The target is a chemoreceptor zinc-binding domain-containing protein from a Bryobacteraceae bacterium, possibly one domain of it. The starting binder is a 63-residue minibinder. Both chains are numbered sequentially.

Target sequence: MDAKVMAKRSELVSMVRRAISSHIRWRAYAQGLVAGVPVTEDKLPVAHTECRFGKWYFGEGMSAFGHLQIFKDIQGPHETLHAVYAQIHELVSRQRLAEAEAKLAQLTAISRTLIEQLELLEAEVGSR

Starting binder sequence: MSKKKKFQLRIELKNKDGSEVFILSFDFLDGENYSLKELKEMEKGADELGRQLKKARKILKKA

Structure prediction before any mutation:
């Protein structure tokens, strides 16, 4: 295995781990917002292309791993997670907590899917 | 040297006079140096946070 392939594989593992951690945190913040408690940190929605994982995914990640189906499968759940979070954030800002709670169930399911797919991507590329 | 970061999400429910009704804190890891096992435990913690928040809302509705 040449050094260039090893470096790209290492970068993927690092980015996957960071993405899992970050998106678990976004789920937790959404739970707090929906519960109607004050949230002291400003966790504004961002486009899925503009988070740190998204920038890598559509840049260097796509160049190196975009041919893999398991890599391609990440795009949908990742985009949907960011969209549903933005919907929750908007509903909470308008005091529509019951509707935000319904969306939280959706976010939780998408988050689990995304995390599972990220783990599978790491296993596919990161295994010996 | 790699550094592990621990982030705490803290949820506090208080009466209007400022006295505390319920405090829930959730610790989670961030960064690239955590094992998948550690991250899975963090995910389980986030799920438990959700369950505890539902209990807290019931307390507030009965107040």
């Amino acid at each position: 295995m040449d050094a260039k392939v090893m470096a790209k594989r290492s970068e993927l593992v690092s980015m996957v781990r960071r993405a899992i951690s970050s998106h678990i945190r976004w789920r937790a913040y959404a739970q707090g917002l929906v519960a109607g408690v004050p949230v002291t940190e400003d966790k504004l929605p961002v486009a899925h292309t503009e988070c740190r994982f998204g920038k890598w995914y559509f840049g260097e990640g796509m160049s190196a791993f975009g041919h893999l189906q398991i890599f391609k499968d990440i795009q949908g759940p990742h985009e949907t997670l960011h969209a549903v979070y933005a919907q929750i954030h908007e509903l909470v800002s308008r005091q529509r907590l019951a509707e935000a709670e319904a969306k939280l169930a959706q976010l939780t399911a998408i988050s689990r899917t995304l995390i599972e797919q990220l783990e599978l991507l790491e296993a596919e590329v990161g295994s010996r | 040297m790699s550094k592990k970061k621990k982030f705490q999400l803290r949820i506090e429910l208080k009466n209007k006079d400022g006295s505390e009704v319920f405090i829930l804190s959730f610790d989670f890891l961030d960064g690239e140096n955590y094992s998948l096992k550690e991250l899975k435990e963090m995910e389980k913690g986030a799920d438990e946070l959700g369950r505890q928040l539902k209990k807290a809302r019931k307390i507030l509705k009965k107040a």

The binder sets two strands, a loop and a long helix against a largely helical target surface. On the strands, Leu9 packs against target Ala28 and Tyr29, while Ile11 and Leu13 cover target Val37. Phe28 lies on target Arg25, and Asp30 pairs with the same arginine. In the loop, Glu32 forms a salt bridge with target Arg18. Along the helix, Leu36 and Leu39 fill greasy ground near target Arg17 and Ile20, Glu43 and Asp47 answer target Arg27, and Lys40 and Arg57 pair with target Glu119 and Glu101. The surface is thus mixed: small hydrophobic patches ringed by charge.

The structures and binding outcomes described here are all computed, the outcomes being inferred from predicted interfaces; none has been measured.

### Variant 1: K40R

With K40R installed, the binder is predicted to prove equivalent to the baseline, here the starting design, which stands. Lys40 on the binder helix forms a salt bridge with target Glu119, and Arg40 forms the same one. Elsewhere, binder Phe26 gains packing on target Ala28. The likely reason for the tie is that both side chains carry the positive charge that Glu119 calls for.

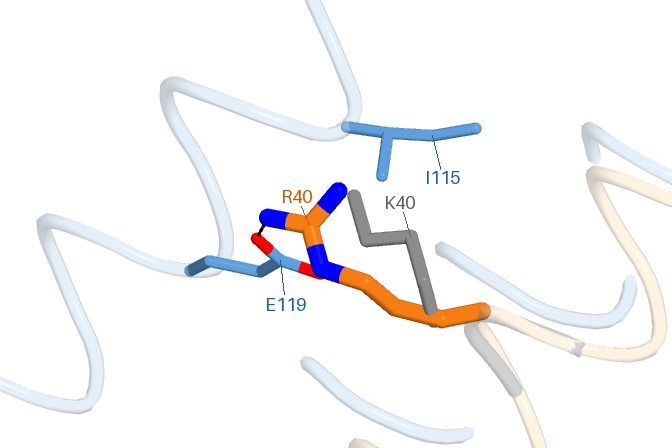
K40R in close-up, with the old side chain gray, the new one orange, and target residues Ile115 and Glu119 blue. Throughout, dashed lines are the polar contacts of just the one model drawn; the discussion ignores those that don't recur across predictions.

### Variant 2: K54I

Binding-wise, the K54I variant is predicted to be unchanged, and the baseline stays. Lys54, late in the binder helix, has no steady target contact. Ile54 packs on target Gln31, Val34 and Ala35, and binder Lys58 gains a salt bridge with target Glu101. These contacts look favorable, yet they bring no predicted gain, and the model does not show why.

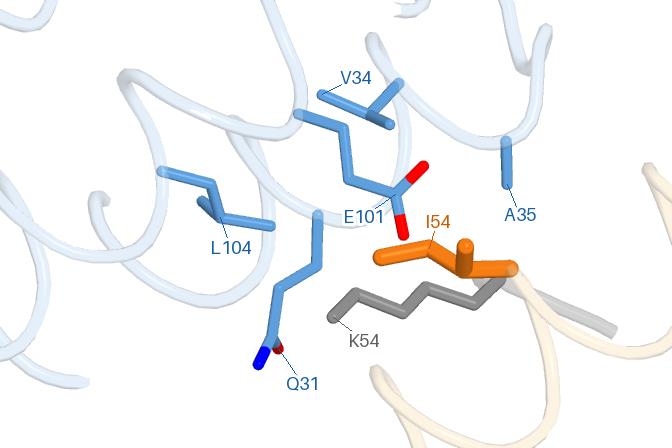
K54I, with the old binder laid onto the new pose, beside target residues Gln31, Val34, Ala35, Glu101 and Leu104.

### Variant 3: E43L + R57M

Against the baseline, E43L + R57M likely loses on binding, so neither mutation is kept. In the baseline, Glu43 packs on target Ile24 and Arg27 and forms a salt bridge with Arg27; Arg57 packs on target Ala35 and pairs with Glu101. The variant's predicted placement is too uncertain to read new contacts from. Both mutations replace a charged side chain with a neutral one opposite an oppositely charged target residue, which plausibly hurts, but their shares cannot be separated.

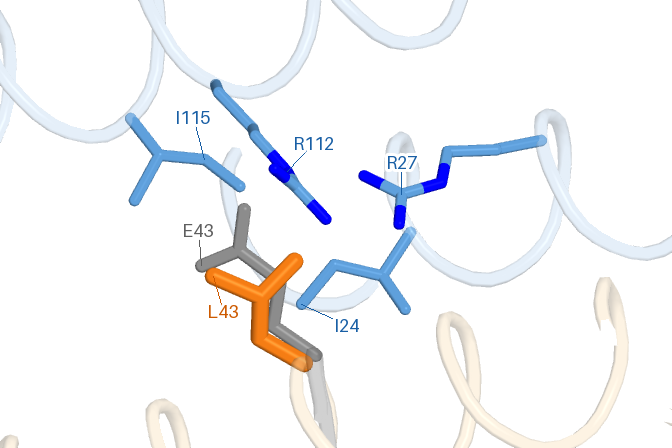
E43L in close-up, with target residues Ile24, Arg27, Arg112 and Ile115.

### Variant 4: F28Y + A46V

With F28Y + A46V, the predicted interaction is undisturbed, and the baseline remains the starting design. Tyr28, on the second strand, packs on target Arg25 just as Phe28 does. On the helix, Ala46 offers only a backbone hydrogen bond to target Gln31; Val46 keeps it and adds packing on target Ile24, Arg27 and Ala28. The added contact does not register as a gain in this pairing, and the contacts alone do not say why.

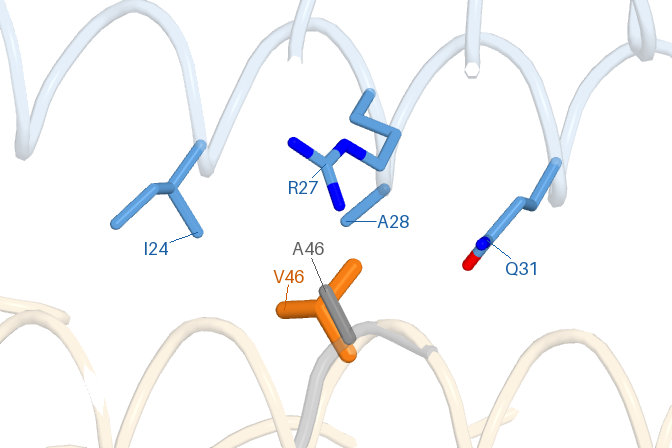
A46V in close-up, with target residues Ile24, Arg27, Ala28 and Gln31.

### Variant 5: E32W + L39W

With E32W + L39W installed, the binder is predicted to be inferior, and the baseline is retained. Glu32 in the loop packs on target Ser14 and pairs with Arg18, while Leu39 on the helix packs on target Arg17, Ile20 and Ser21. No reliable arrangement is predicted for the two tryptophans. One change removes a negative charge near an arginine and the other adds bulk where leucine already packs; either could be responsible.

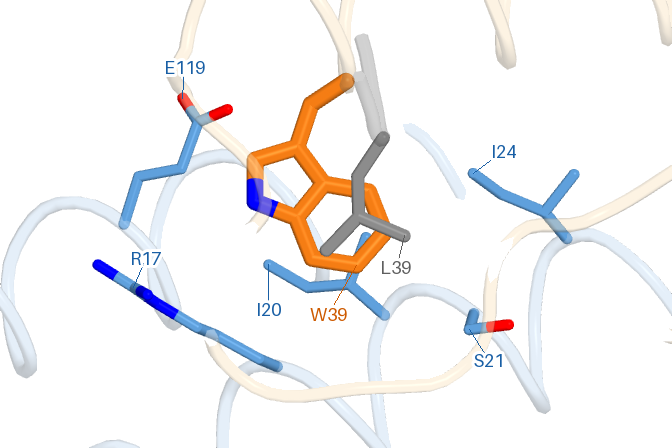
L39W in close-up, with target residues Arg17, Ile20, Ser21, Ile24 and Glu119.

### Variant 6: R57K

Binding-wise, the R57K variant is predicted to be on a par with the baseline, which does not change. Arg57, near the end of the binder helix, packs on target Ala35 and forms a salt bridge with Glu101. Lys57 keeps the packing, but the salt bridge is no longer seen. Retaining a positive charge near Glu101 may be enough to hold the prediction level.

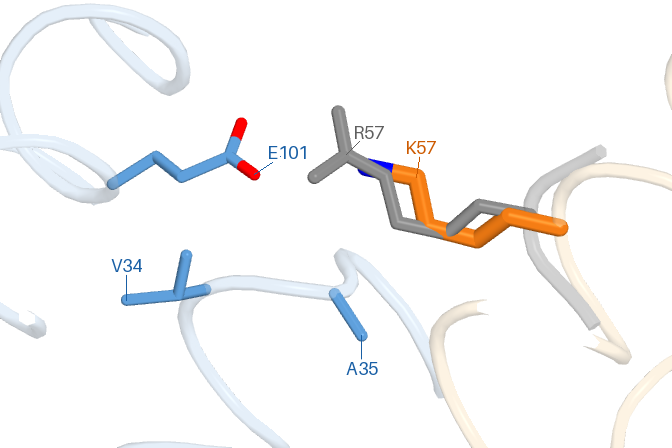
R57K in close-up, with target residues Val34, Ala35 and Glu101.

### Variant 7: M42H

Against the baseline, M42H likely wins on binding, and it is carried forward. Met42 on the helix packs on target Ser21 and Ile24; His42 keeps only Ile24. The local contacts therefore do not explain the gain. Elsewhere, binder Leu9 now packs on target Val39, Leu53 exchanges Ala35 for Val37, and Lys54 forms a salt bridge with Glu101. That new charge pairing may contribute.

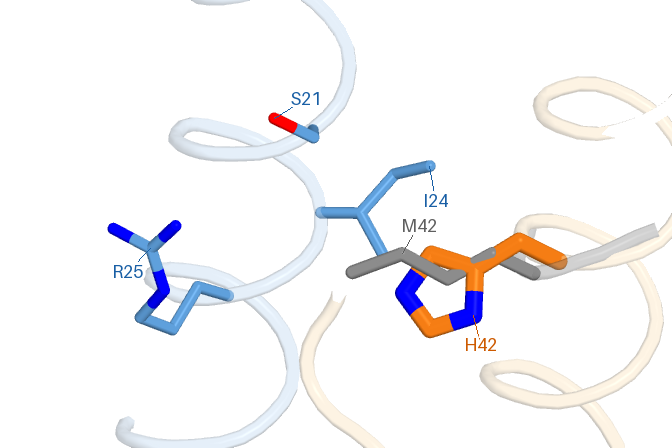
M42H in close-up, with target residues Ser21, Ile24 and Arg25.

### Variant 8: A46V

With A46V, now tested alone on the baseline carrying His42, the interaction is predicted to be reinforced, and Val46 joins the baseline. Ala46 makes a backbone hydrogen bond to target Gln31. Val46 preserves it and packs on target Ile24, Arg27 and Ala28, so the larger hydrophobic side chain probably covers more of the surface. The same mutation only tied when paired with F28Y on the starting design; whether Tyr28 or the different background made that difference is unresolved.

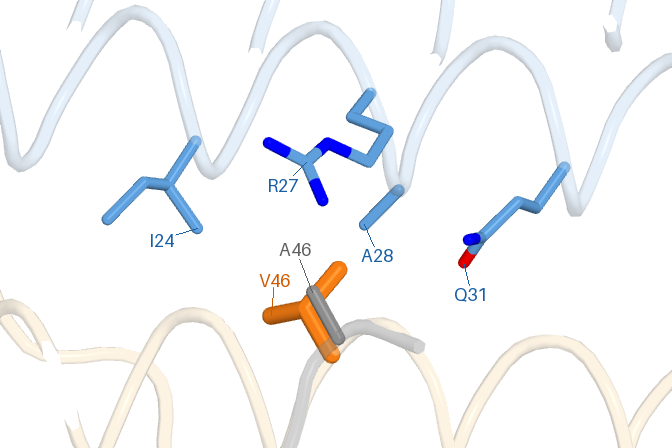
A46V in close-up on the His42 background, with target residues Ile24, Arg27, Ala28 and Gln31.

### Variant 9: L9Q + K40R

With L9Q + K40R installed, the binder is predicted to be superior, and both mutations enter the baseline. Leu9 on the first strand packs on target Val39; Gln9 makes only marginal contact with target Tyr29, Asp42 and Lys43. Arg40 keeps the salt bridge with Glu119. Nearby, binder Leu13 now packs on target Ala35, Gly36 and Val37, although Asp30 loses its salt bridge with Arg25. A polar side chain plausibly suits the charged neighbors of position 9. K40R alone tied earlier, which points toward L9Q without proving it.

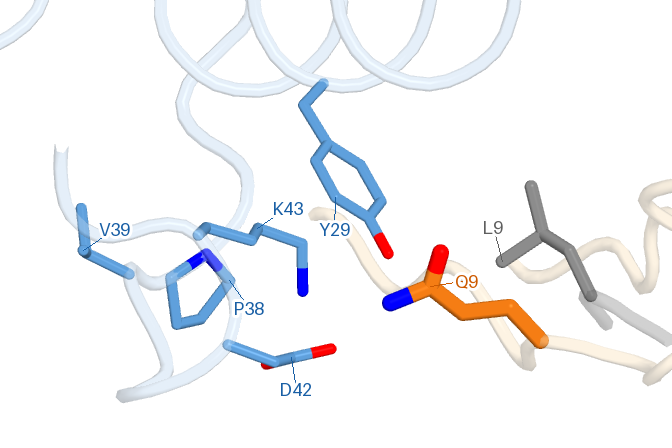
L9Q in close-up, with target residues Tyr29, Pro38, Val39, Asp42 and Lys43.

### Variant 10: G31A

Binding-wise, the G31A variant is predicted to be impaired, and Gly31 stays. This loop glycine makes a backbone hydrogen bond to target Ser21. Ala31 loses it and grazes target Arg17, Arg18 and Ser21, while binder Leu29 takes up a backbone hydrogen bond to Ser21. The extra methyl group may simply fit poorly here.

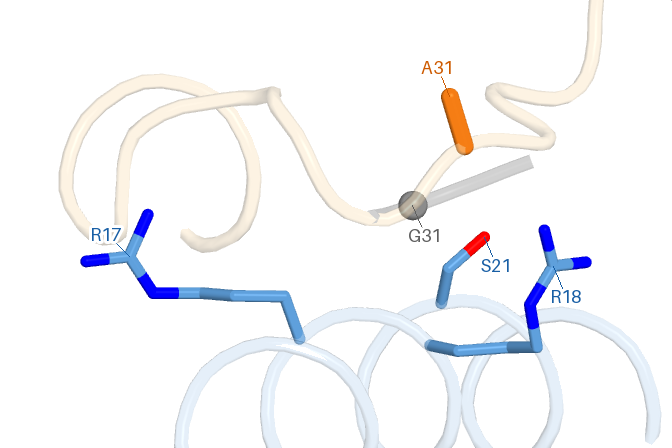
G31A in close-up, with target residues Arg17, Arg18 and Ser21.

### Variant 11: E32D

Against the baseline, E32D likely ties on binding, and Glu32 is kept. Glu32 packs on target Arg18 and forms a salt bridge with it. Asp32 does both and adds packing and a hydrogen bond to target Ser14, while Gly31 loses its backbone hydrogen bond to Ser21. The preserved negative charge opposite Arg18 probably matters most.

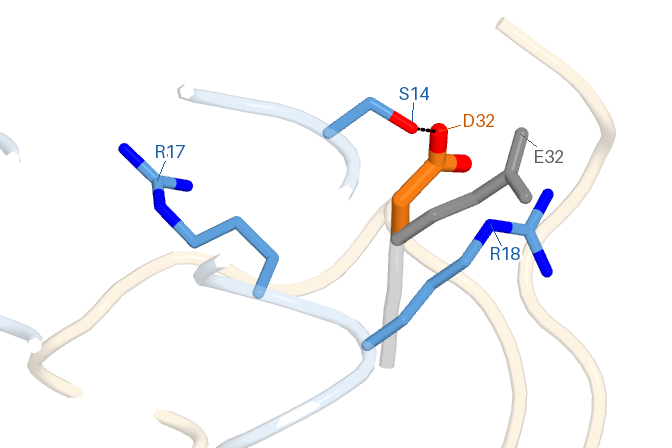
E32D in close-up, with target residues Ser14, Arg17 and Arg18.

### Variant 12: E32D + Y34M

With E32D + Y34M, the interaction is predicted to be undermined, and the baseline holds. Asp32 keeps the packing and salt bridge with target Arg18. Met34, like Tyr34 in the same loop, makes a backbone hydrogen bond to target Arg17. Binder His42, however, loses its packing on Ile24. Since E32D alone tied, suspicion falls on losing the tyrosine's aromatic, polar side chain, though the contacts at position 34 show no difference.

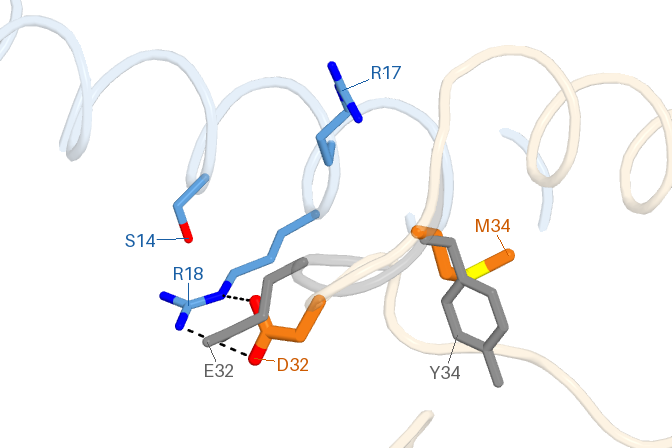
E32D in close-up from the variant that also carries Y34M, with target residues Ser14, Arg17 and Arg18.

### Variant 13: Q9F

With Q9F installed, the binder is predicted to be inferior, and Gln9 remains in the baseline. Gln9 only brushes target Tyr29, Asp42 and Lys43, whereas Phe9 packs firmly on Val39. Asp30 also regains its salt bridge with target Arg25. Against that, Leu13 loses its packing on Ala35, Gly36 and Val37. The bulky hydrophobic ring probably gains its own contact at its neighbor's expense.

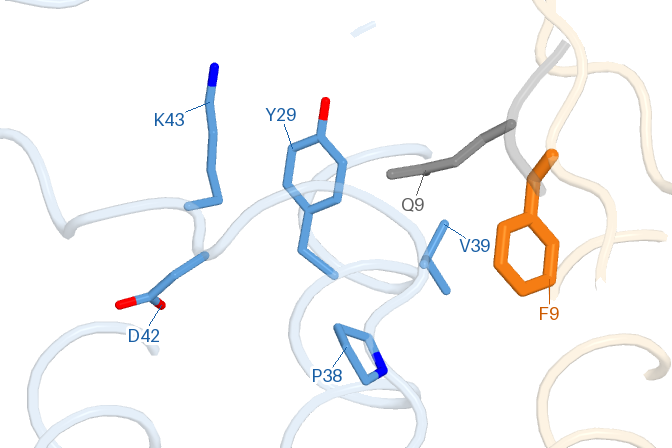
Q9F in close-up, with target residues Tyr29, Pro38, Val39, Asp42 and Lys43.

### Variant 14: Y34M + E43D

Binding-wise, the Y34M + E43D variant is predicted to be weaker, and neither mutation is adopted. Met34 keeps the backbone hydrogen bond to target Arg17. Asp43 keeps the salt bridge with Arg27 and packing on Ile24, but no longer packs on Arg27; its shorter side chain may reach less well. Binder Phe7 also loses its packing on Arg25. The two mutations' effects remain entangled.

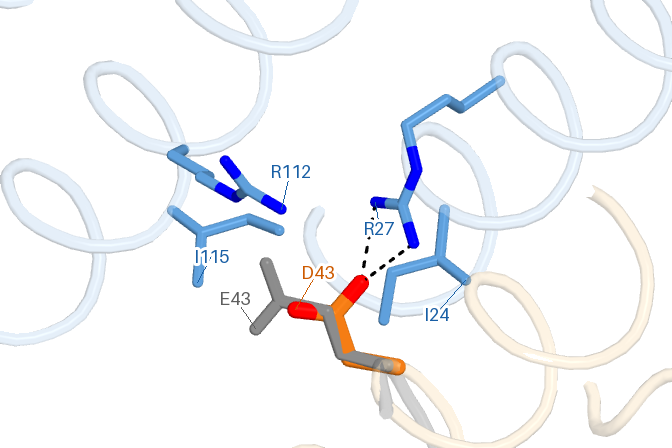
E43D in close-up, with target residues Ile24, Arg27, Arg112 and Ile115.

### Variant 15: Q9Y + L53I

Against the baseline, Q9Y + L53I likely loses on binding, and the baseline is unchanged. Tyr9 packs on target Ala28, Tyr29 and Lys43, far more contact than Gln9 makes, and Ile53 packs on Gln31 as Leu53 does. Yet Leu13 loses target Gly36 and Val37. Crowding from the larger side chain at position 9 is a plausible cause, but L53I is not tested separately.

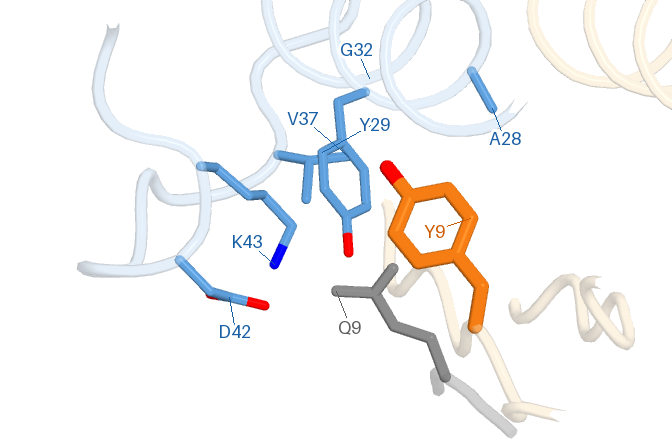
Q9Y in close-up, with target residues Ala28, Tyr29, Gly32, Val37, Asp42 and Lys43.

### Variant 16: E32D + L49F

With E32D + L49F, the interaction is predicted to be undermined, and the mutations are set aside. Asp32 again pairs with target Arg18 and hydrogen-bonds to Ser14. On the helix, Leu49 lightly touches target Ala28 and Gln31, whereas Phe49 makes no steady contact. Binder Phe7 loses Arg25, and Leu13 loses Ala35 and Gly36. Because E32D alone tied, the bulkier Phe49 is the likelier problem.

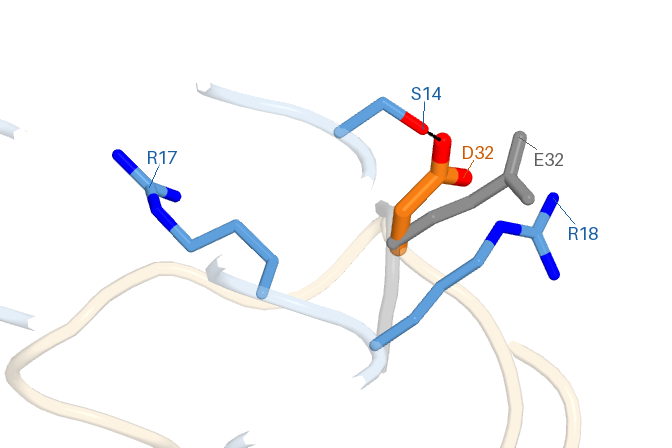
E32D in close-up from the variant that also carries L49F, with target residues Ser14, Arg17 and Arg18.

### What this target wants from a binder

The overall best design carries L9Q, K40R, M42H and A46V, and is predicted to bind far better than the starting design.

Final binder sequence: MSKKKKFQQRIELKNKDGSEVFILSFDFLDGENYSLKELREHEKGVDELGRQLKKARKILKKA

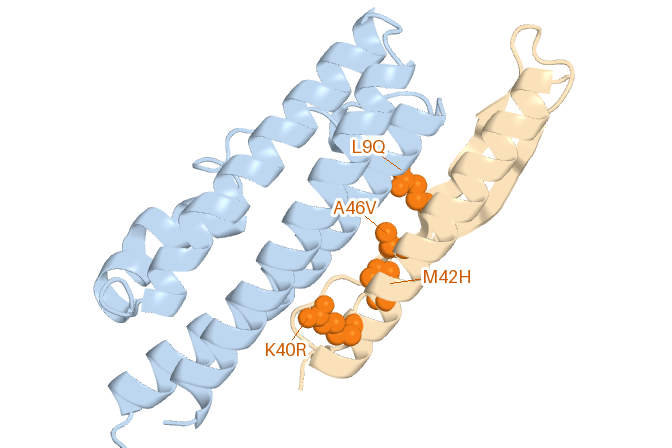
The whole final complex, with the target pale blue, the binder pale orange, and the side chains that differ from the start shown as orange spheres.

The predictions favor a binder that matches charge around the rim and packs modest hydrophobic side chains between. Position 32 wants a negative charge for target Arg18, and glutamate and aspartate serve equally. Position 43 also appears to want an acid for Arg27, with glutamate the safer choice. Position 40 wants a positive charge for Glu119; lysine and arginine tie. Position 57 accepts either of those near Glu101.

On the helix face, valine at 46 is favored over alanine once His42 is present, and histidine at 42 over methionine, for reasons the contacts leave open. Leu13 packs best on target Ala35, Gly36 and Val37 when position 9 is glutamine. Phenylalanine there is disfavored, and tyrosine probably is too. Gly31 is best left alone, and Tyr34 is probably worth keeping, since both variants with methionine there fare worse, each alongside another mutation.

What to avoid, on these predictions, is trading charge for grease opposite the arginines, or adding bulk for its own sake: more contact at one position can cost a neighbor its own. The warnings about tryptophan at 32 and 39, and phenylalanine at 49, come from paired mutations and deserve corresponding caution.